# Substitutions in an antibody Fv against a Haloprofundus MmcQ/YjbR protein

The target was an MmcQ/YjbR family DNA-binding protein from Haloprofundus.

Target sequence: MVYPSAERSGRLSEAFENLVLSWPGVRISHRNGYATYCVGDRPFAVVDGMRLALTDLTSEAREALEKEWFADPFRGETGIVETWATVCISPDELESLLPFVRRSYEMARGVEW

Starting Fv, numbered sequentially along each chain: VH: DVQLQESGPGLVKPSQSLSLTCTVTGYSITSGMFWNWIRQFPGNKLEWMGYISYSGSTSYNPSLKSRISITRDTSKNQFFLQLNSVTTEDTATYYCAILRNRSNYWGQGTLVTVSA VL: DIVLTQSPTIMSVSPGEKVTLTCSASSSVNNNLLYWYQQKPGSSPKVWIYSTSNLASGVPARFSGSGSGTSYSLTISSMEAEDAASYFCLQTEDLPRTFGGGTKLELK

Backbone model:
Amino acid sequence: MVYPSAERSGRLSEAFENLVLSWPGVRISHRNGYATYCVGDRPFAVVDGMRLALTDLTSEAREALEKEWFADPFRGETGIVETWATVCISPDELESLLPFVRRSYEMARGVEW
Amino acid sequence: DVQLQESGPGLVKPSQSLSLTCTVTGYSITSGMFWNWIRQFPGNKLEWMGYISYSGSTSYNPSLKSRISITRDTSKNQFFLQLNSVTTEDTATYYCAILRNRSNYWGQGTLVTVSA
Amino acid sequence: DIVLTQSPTIMSVSPGEKVTLTCSASSSVNNNLLYWYQQKPGSSPKVWIYSTSNLASGVPARFSGSGSGTSYSLTISSMEAEDAASYFCLQTEDLPRTFGGGTKLELK
Repeated sequence: MVYPSAERSGRLSEAFENLVLSWPGVRISHRNGYATYCVGDRPFAVVDGMRLALTDLTSEAREALEKEWFADPFRGETGIVETWATVCISPDELESLLPFVRRSYEMARGVEW
Repeated sequence: DVQLQESGPGLVKPSQSLSLTCTVTGYSITSGMFWNWIRQFPGNKLEWMGYISYSGSTSYNPSLKSRISITRDTSKNQFFLQLNSVTTEDTATYYCAILRNRSNYWGQGTLVTVSA
Repeated sequence: DIVLTQSPTIMSVSPGEKVTLTCSASSSVNNNLLYWYQQKPGSSPKVWIYSTSNLASGVPARFSGSGSGTSYSLTISSMEAEDAASYFCLQTEDLPRTFGGGTKLELK
């Protein structure tokens, strides 16, 4: 029996996976050491420890998120991604971000509005 | 420009229940966020009491679990604290608040004194 | 519960001096989920530093924060009269949320 990969052991990533895995077309891939959540070829979220980055928000949605949370650009190994709105949360707080997670997901699916 | 304001009796007798209302304006309590009750004792110590989420889920401090209830009335955009069987050790300033957001979304606080 | 300990309860500091406030955790806290609040008499607490080291909006640059694991600090590079307040750390990694006991910072 193969032991589960260490990258599956994060408390936030486990909670996030449980939240979104049932959504149509969602798959998980690992890019640059981060758990990346995609629909098709487009990522909509990245989880790293207690950081959640929403990678496909419009500027309007990102501005709305920033009014309710401390949201910052994503700081990765190779630089800052200004358009990835990143919040630090514990798993019990994930529910409050659901509207924004859904917006990123729908944009990645190709829903235009 | 979310605003929170506590209201309720400032004096409660021992063994009775403490009941407070938080009135929220500028944001619907069903639209998002976690709506918390926090108290501050004489001597300044802060204690998180619990929350009710925008979806109606609750979580309570285990130290208060058998005595605390947090409920809401979405039609009035209000949420409530009930603390049963109070003692003088429950004397504190009570706040309703949203934690960890960009703006300061705490109410002004209301002092509740538990005294015979 | 994660217990946050802040000592001393009161600290008096002269204008212009460097201030270091400490917050010790009973178990490791992800430093993205450690916060500092400032409170002045008659007012509710205000978030001052989020995720250990990021200043909230409007917080003067003389403030900084650092730490990881069980040891955290808030530093004021040069004490100003307006910095006199109570400071609390908060962890949000686990339920229940817990605050430190606070340090009242006074101007000498």

All structures and all effects on binding were computed rather than measured.

## Trial 1: light-chain p.Leu33Val + p.Arg97Glu

Light-chain Leu33 rested against target Met50, Cys88, Ile89 and Ser90, while light-chain Arg97 formed salt bridges with target Asp92 and Glu93. With the starting design as the baseline, the pair sharply lowered predicted affinity and was dropped.

The variant could not be placed reliably on the target. A glutamate facing two acidic residues probably caused repulsion, although the shorter valine may also have contributed.

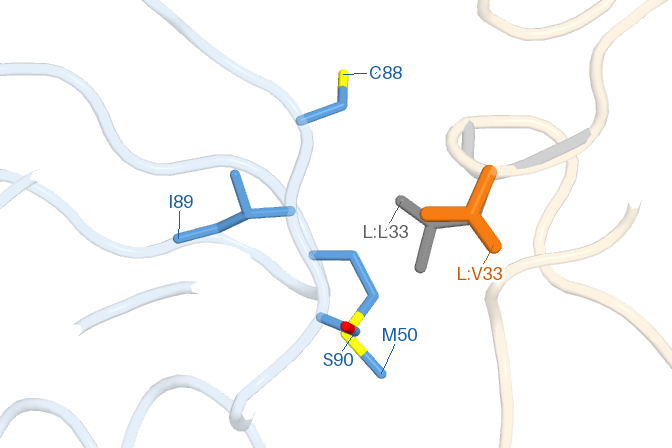
Light-chain p.Leu33Val, overlaid on the baseline pose, with the old side chain gray, the new one orange, and target Met50, Cys88, Ile89 and Ser90 blue. Each close-up shows one of several predicted models, with close polar atoms joined by dashes; only those that persist from model to model count as bonds in the text.

## Trial 2: heavy-chain p.Ser53Gly + p.Tyr105Asn

Heavy-chain Ser53 hydrogen-bonded to target Glu95, and heavy-chain Tyr105 grazed target Lys67. The modelled interaction kept roughly the strength of the baseline, which stayed in place.

Neither new residue made a lasting target contact, suggesting that the old contacts contributed little.

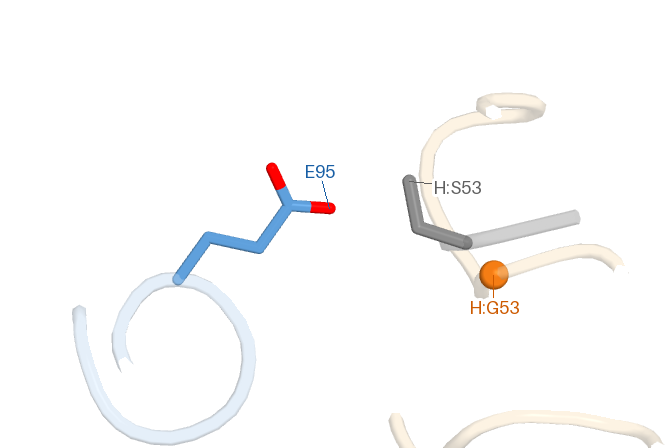
Heavy-chain p.Ser53Gly beside target Glu95.

## Trial 3: light-chain p.Leu33Phe + p.Ala56His

Light-chain Leu33, in CDR-L1, lay against target Met50, Cys88, Ile89 and Ser90, whereas Ala56, in CDR-L2, had no consistent target partner. These substitutions were predicted to render the binder far less sticky and were discarded.

No dependable pose emerged. Phenylalanine may have been too bulky, but this trial could not separate its effect from the histidine's.

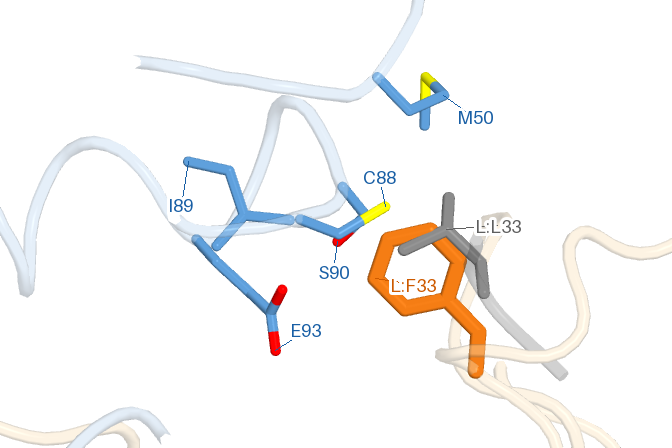
Light-chain p.Leu33Phe with target Met50, Cys88, Ile89, Ser90 and Glu93.

## Trial 4: heavy-chain p.Asn101Ser + p.Ser103Pro

In CDR-H3, heavy-chain Asn101 leaned on target Glu68, while Ser103 made no stable target contact. Predicted binding improved, and the variant became the baseline.

Heavy-chain Ser101 only brushed target Glu68 and Phe70, while Pro103 settled against target Lys67. Light-chain Glu93 lost its packing with target Met50. Proline restricts the backbone and may have steadied the loop, though the gain belonged to the pair.

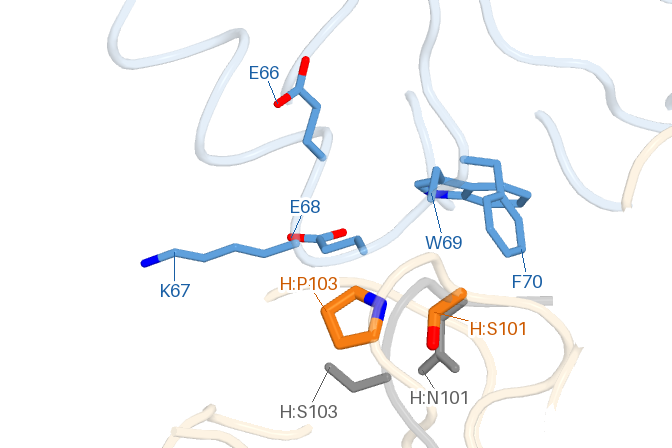
Heavy-chain p.Asn101Ser + p.Ser103Pro along target Glu66 to Phe70.

## Trial 5: light-chain p.Asn30His + p.Arg97Tyr

Light-chain Asn30 touched target Met50, and light-chain Arg97 paired with target Asp92 and Glu93. The substitutions greatly lowered computed affinity, so the baseline stood.

The variant had no trustworthy pose. Tyrosine cannot form arginine's salt bridges, a plausible cause, although the histidine could not be ruled out.

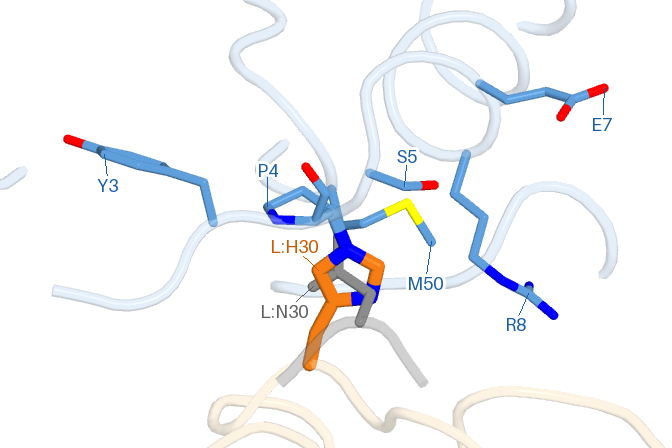
Light-chain p.Asn30His with target Met50 and N-terminal residues including Tyr3, Glu7 and Arg8.

## Trial 6: heavy-chain p.Arg100Gly

Heavy-chain Arg100, in CDR-H3, hydrogen-bonded to the backbone of target Cys88 and formed a salt bridge with target Glu93. The modelled interaction gained strength over the baseline, and glycine was carried forward.

Gly100 scarcely reached target Phe70, but its neighbours gained packing: heavy-chain Ser101 and Arg102 with target Trp69, and heavy-chain Pro103 with target Glu68. Light-chain Thr92 lost its backbone hydrogen bond to target Ser90. A small, flexible residue probably let the loop seat itself better, outweighing the lost polar bonds.

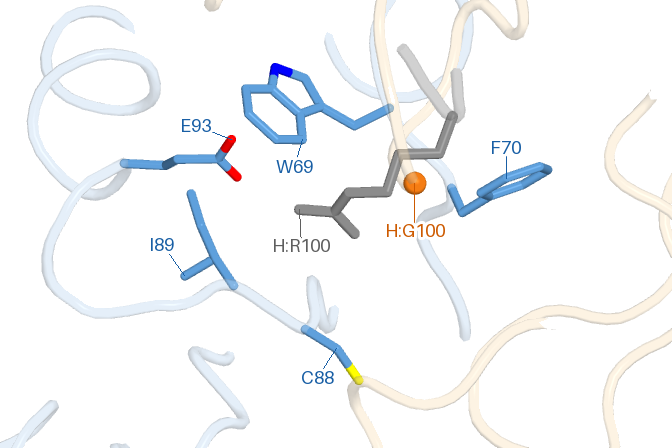
Heavy-chain p.Arg100Gly with target Trp69, Phe70, Cys88, Ile89 and Glu93.

## Trial 7: heavy-chain p.Gly100Leu + p.Arg102Ser

Heavy-chain Gly100 skimmed target Phe70. Heavy-chain Arg102 hydrogen-bonded to the backbone of target Glu66 and lay along target Glu68, Trp69 and Phe70. The pair made the binder much less sticky in the prediction and was not kept.

Leu100 touched target Glu93, and Ser102 retained only target Trp69. Light-chain Thr92 regained its bond to target Ser90, but losses elsewhere included the bond from heavy-chain Tyr51 to target Asp92. Renewed bulk at position 100, shorter reach at 102, or both probably spoiled the loop's fit.

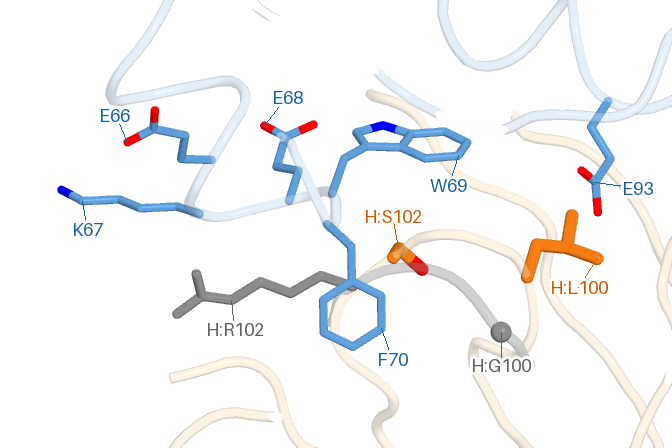
Heavy-chain p.Gly100Leu + p.Arg102Ser with target Glu66 to Phe70 and Glu93.

## Trial 8: light-chain p.Asn32Leu + p.Leu33Phe

Light-chain Asn32 contacted target Arg51 and Cys88, while Leu33 covered target Met50, Cys88, Ile89 and Ser90. Predicted binding worsened greatly, leaving the baseline unchanged.

Both new residues kept those partners, and Leu32 added target Met50. Although heavy-chain Arg102 gained hydrogen bonds, light-chain Asn30 and Glu93 lost hold of target Met50, and the glutamate lost its backbone bond to target Arg11. Added bulk may have displaced these neighbours.

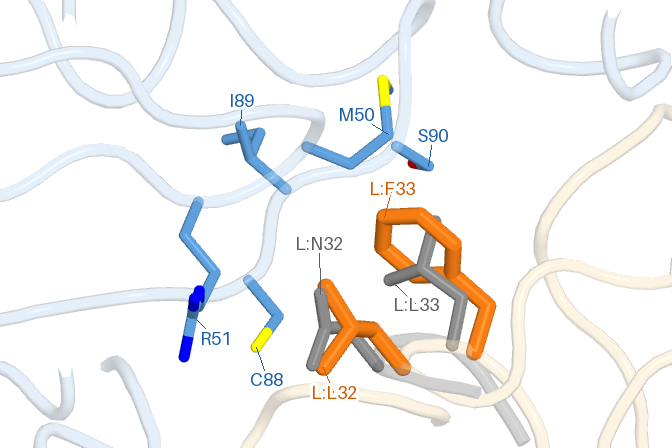
Light-chain p.Asn32Leu + p.Leu33Phe with target Met50, Arg51 and Cys88 to Ser90.

## Trial 9: heavy-chain p.Tyr54Phe + light-chain p.Asp94Asn

Heavy-chain Tyr54, in CDR-H2, sat against target Glu95 and Ser96 and hydrogen-bonded to the Glu95 backbone. Light-chain Asp94, in CDR-L3, formed a salt bridge with target Arg11. Together the substitutions raised predicted affinity, and both entered the baseline.

Phe54 kept the packing without the hydrogen bond, Asn94 hydrogen-bonded to target Arg11, and heavy-chain Pro103 gained contact with target Phe70. Removing a negative charge near an acidic surface may have helped, as may shedding a hydroxyl that was costly to desolvate.

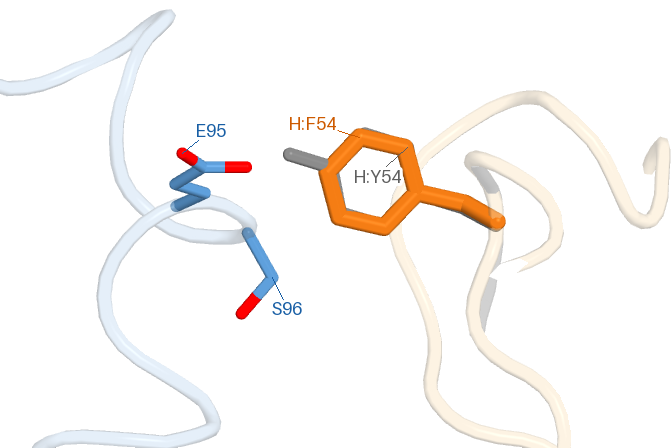
Heavy-chain p.Tyr54Phe beside target Glu95 and Ser96.

## Trial 10: heavy-chain p.Phe34Tyr + light-chain p.Arg97Ala

Heavy-chain Phe34, in CDR-H1, pressed against target Asp92 and Glu93. Light-chain Arg97 formed salt bridges with both and a hydrogen bond with target Ser90. The computed interaction lost much of its strength, and the baseline was retained.

The variant's placement was uncertain. Losing the positive charge was again a likely cause, though the added hydroxyl may also have crowded the site.

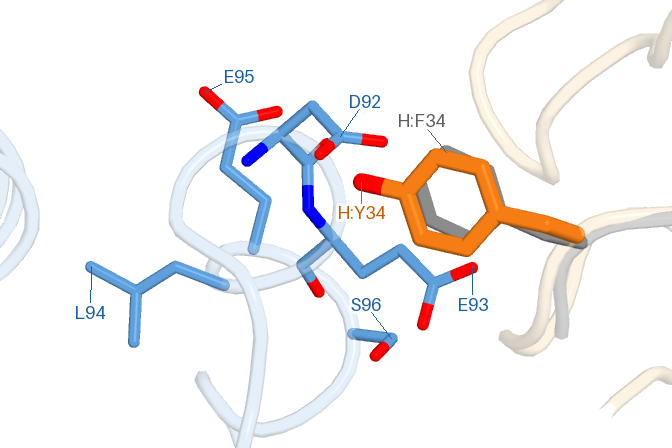
Heavy-chain p.Phe34Tyr, overlaid on the baseline pose, with target Asp92 to Ser96.

## Trial 11: light-chain p.Tyr50Pro + p.Leu95Val

Light-chain Tyr50, a framework residue, lay against target Phe70 and Asp72 and hydrogen-bonded to the latter. Light-chain Leu95 touched target Asp92. The pair was predicted to leave the binder far less sticky and was set aside.

Val95 kept its contact, but Pro50 reached only target Phe70. Heavy-chain Ser53 and Ser55 gained bonds to target Glu95, while heavy-chain Ser101 lost its bonds to the target backbone and Arg102 its salt bridge with target Glu68. Replacing an aromatic ring with proline may have shifted the whole interface.

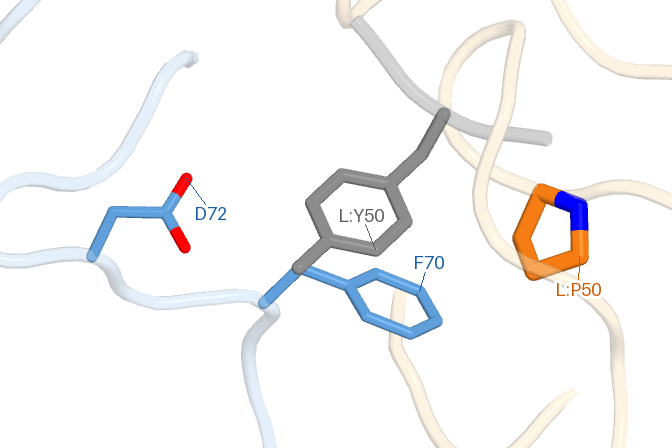
Light-chain p.Tyr50Pro with target Phe70 and Asp72.

## Trial 12: heavy-chain p.Gly32Ser

Heavy-chain Gly32, in CDR-H1, made glancing contact with target Ser96. Predicted binding held about level, and the baseline kept glycine.

Ser32 fitted against target Ser96, while heavy-chain Pro103 lost its packing with target Phe70. The two changes may have cancelled.

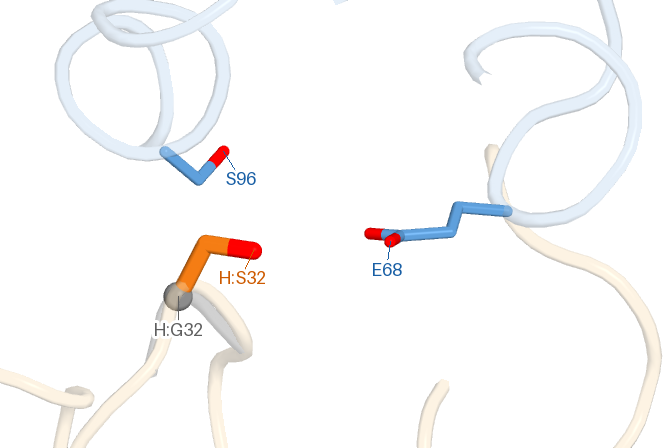
Heavy-chain p.Gly32Ser with target Glu68 and Ser96.

## Trial 13: light-chain p.Leu33Phe

Light-chain Leu33 still nestled against target Met50, Cys88, Ile89 and Ser90. Phenylalanine alone lowered predicted affinity far below the baseline, so leucine stayed.

Phe33 lost target Cys88. Heavy-chain Tyr51, Ser101 and Arg102 lost their bonds to target Asp92, Cys88 and Glu68, respectively, though Arg102 gained one to target Ser96. The rigid ring probably fitted poorly and disturbed both chains, which could also help explain trials 3 and 8.

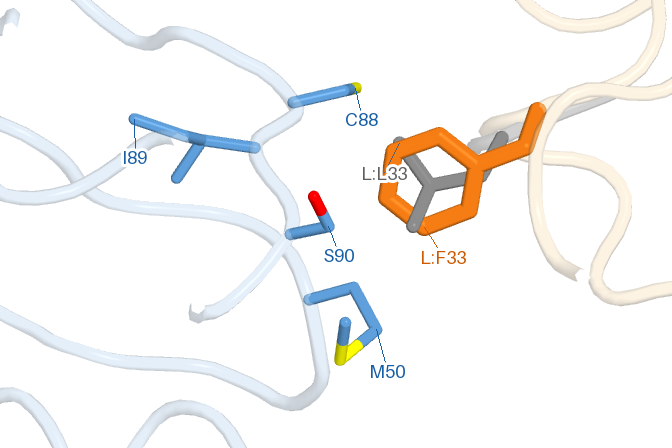
Light-chain p.Leu33Phe with target Met50, Cys88, Ile89 and Ser90.

## Trial 14: light-chain p.Tyr50Met

Light-chain Tyr50 spanned target Phe70 and Asp72, hydrogen-bonding to the aspartate. The modelled interaction lost strength against the baseline, and methionine was not adopted.

Met50 of the light chain contacted only target Phe70. Heavy-chain Pro103 lost target Trp69 and light-chain Val47 lost target Phe70, while heavy-chain Ser55 gained a bond to target Glu95. Like proline, methionine failed to engage target Asp72, suggesting that tyrosine's ring and hydroxyl mattered.

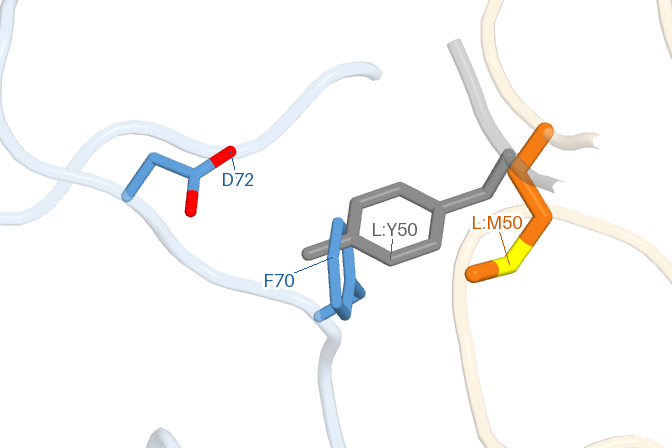
Light-chain p.Tyr50Met with target Phe70 and Asp72.

## Trial 15: heavy-chain p.Ser101Asp + light-chain p.Tyr35Gln

Heavy-chain Ser101 hydrogen-bonded to the backbones of target Phe70 and Cys88, and light-chain Tyr35 just reached target Cys88. Computed binding worsened severely, and neither substitution was kept.

No reliable pose was available to explain this. Aspartate's charged side chain cannot donate a hydrogen bond as serine's does, and it may have been repelled by the acidic surface. Losing the tyrosine may also have unsettled nearby loops.

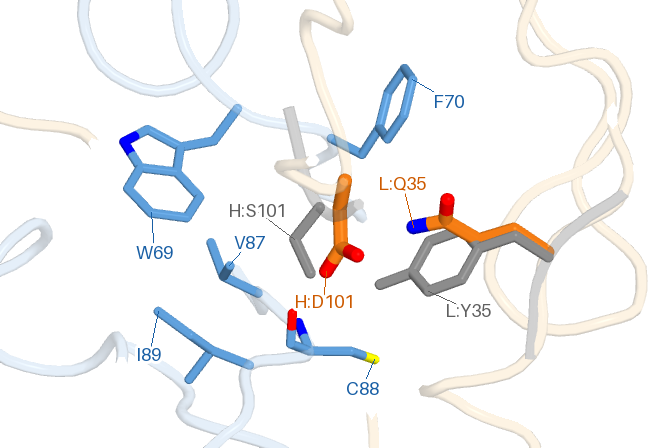
Heavy-chain p.Ser101Asp + light-chain p.Tyr35Gln, overlaid on the baseline pose, with target Trp69, Phe70 and Val87 to Ile89.

## The resulting design

The best design combined heavy-chain p.Tyr54Phe + p.Arg100Gly + p.Asn101Ser + p.Ser103Pro with light-chain p.Asp94Asn. It was predicted to bind far better than the start, through a confidently modelled interface.

Final sequence: VH: DVQLQESGPGLVKPSQSLSLTCTVTGYSITSGMFWNWIRQFPGNKLEWMGYISFSGSTSYNPSLKSRISITRDTSKNQFFLQLNSVTTEDTATYYCAILGSRPNYWGQGTLVTVSA VL: DIVLTQSPTIMSVSPGEKVTLTCSASSSVNNNLLYWYQQKPGSSPKVWIYSTSNLASGVPARFSGSGSGTSYSLTISSMEAEDAASYFCLQTENLPRTFGGGTKLELK

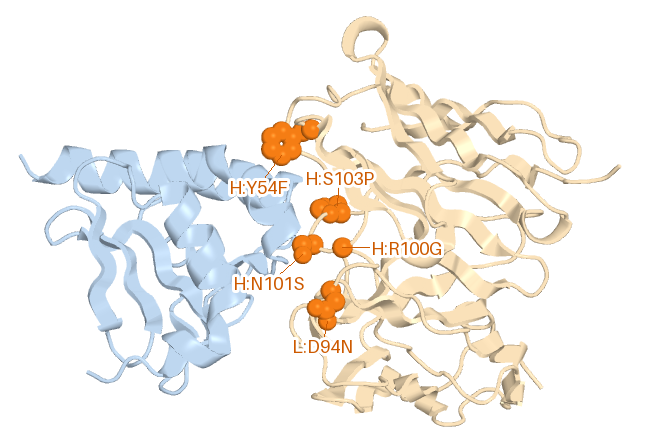
The whole final complex, with the target pale blue, the binder pale orange and side chains differing from the start as orange spheres.

## What the predictions favored

Against target Glu68, Trp69 and Phe70, the predictions favored a close-fitting CDR-H3: heavy-chain Gly100 for room, Ser101 for bonds to the target backbone, Arg102 for reach and charge, and Pro103 for packing. Only the glycine was tested alone.

The clearest light-chain preferences were aliphatic Leu33 against target Met50 and Cys88 to Ser90, and aromatic, hydrogen-bonding Tyr50 against target Phe70 and Asp72. Target Asp92 and Glu93 appeared to need the positive charge of light-chain Arg97, since every variant lacking it fared far worse, though each carried a second substitution. Heavy-chain Phe54 over target Glu95 and Ser96 and neutral light-chain Asn94 beside target Arg11 were favored together, while heavy-chain positions 32, 53 and 105 tolerated the changes tried.

The predictions argued against phenylalanine at light-chain 33, replacing light-chain Tyr50 or Arg97, and bulk at heavy-chain 100. More tentatively, they disfavored new acidic side chains facing this already acidic surface.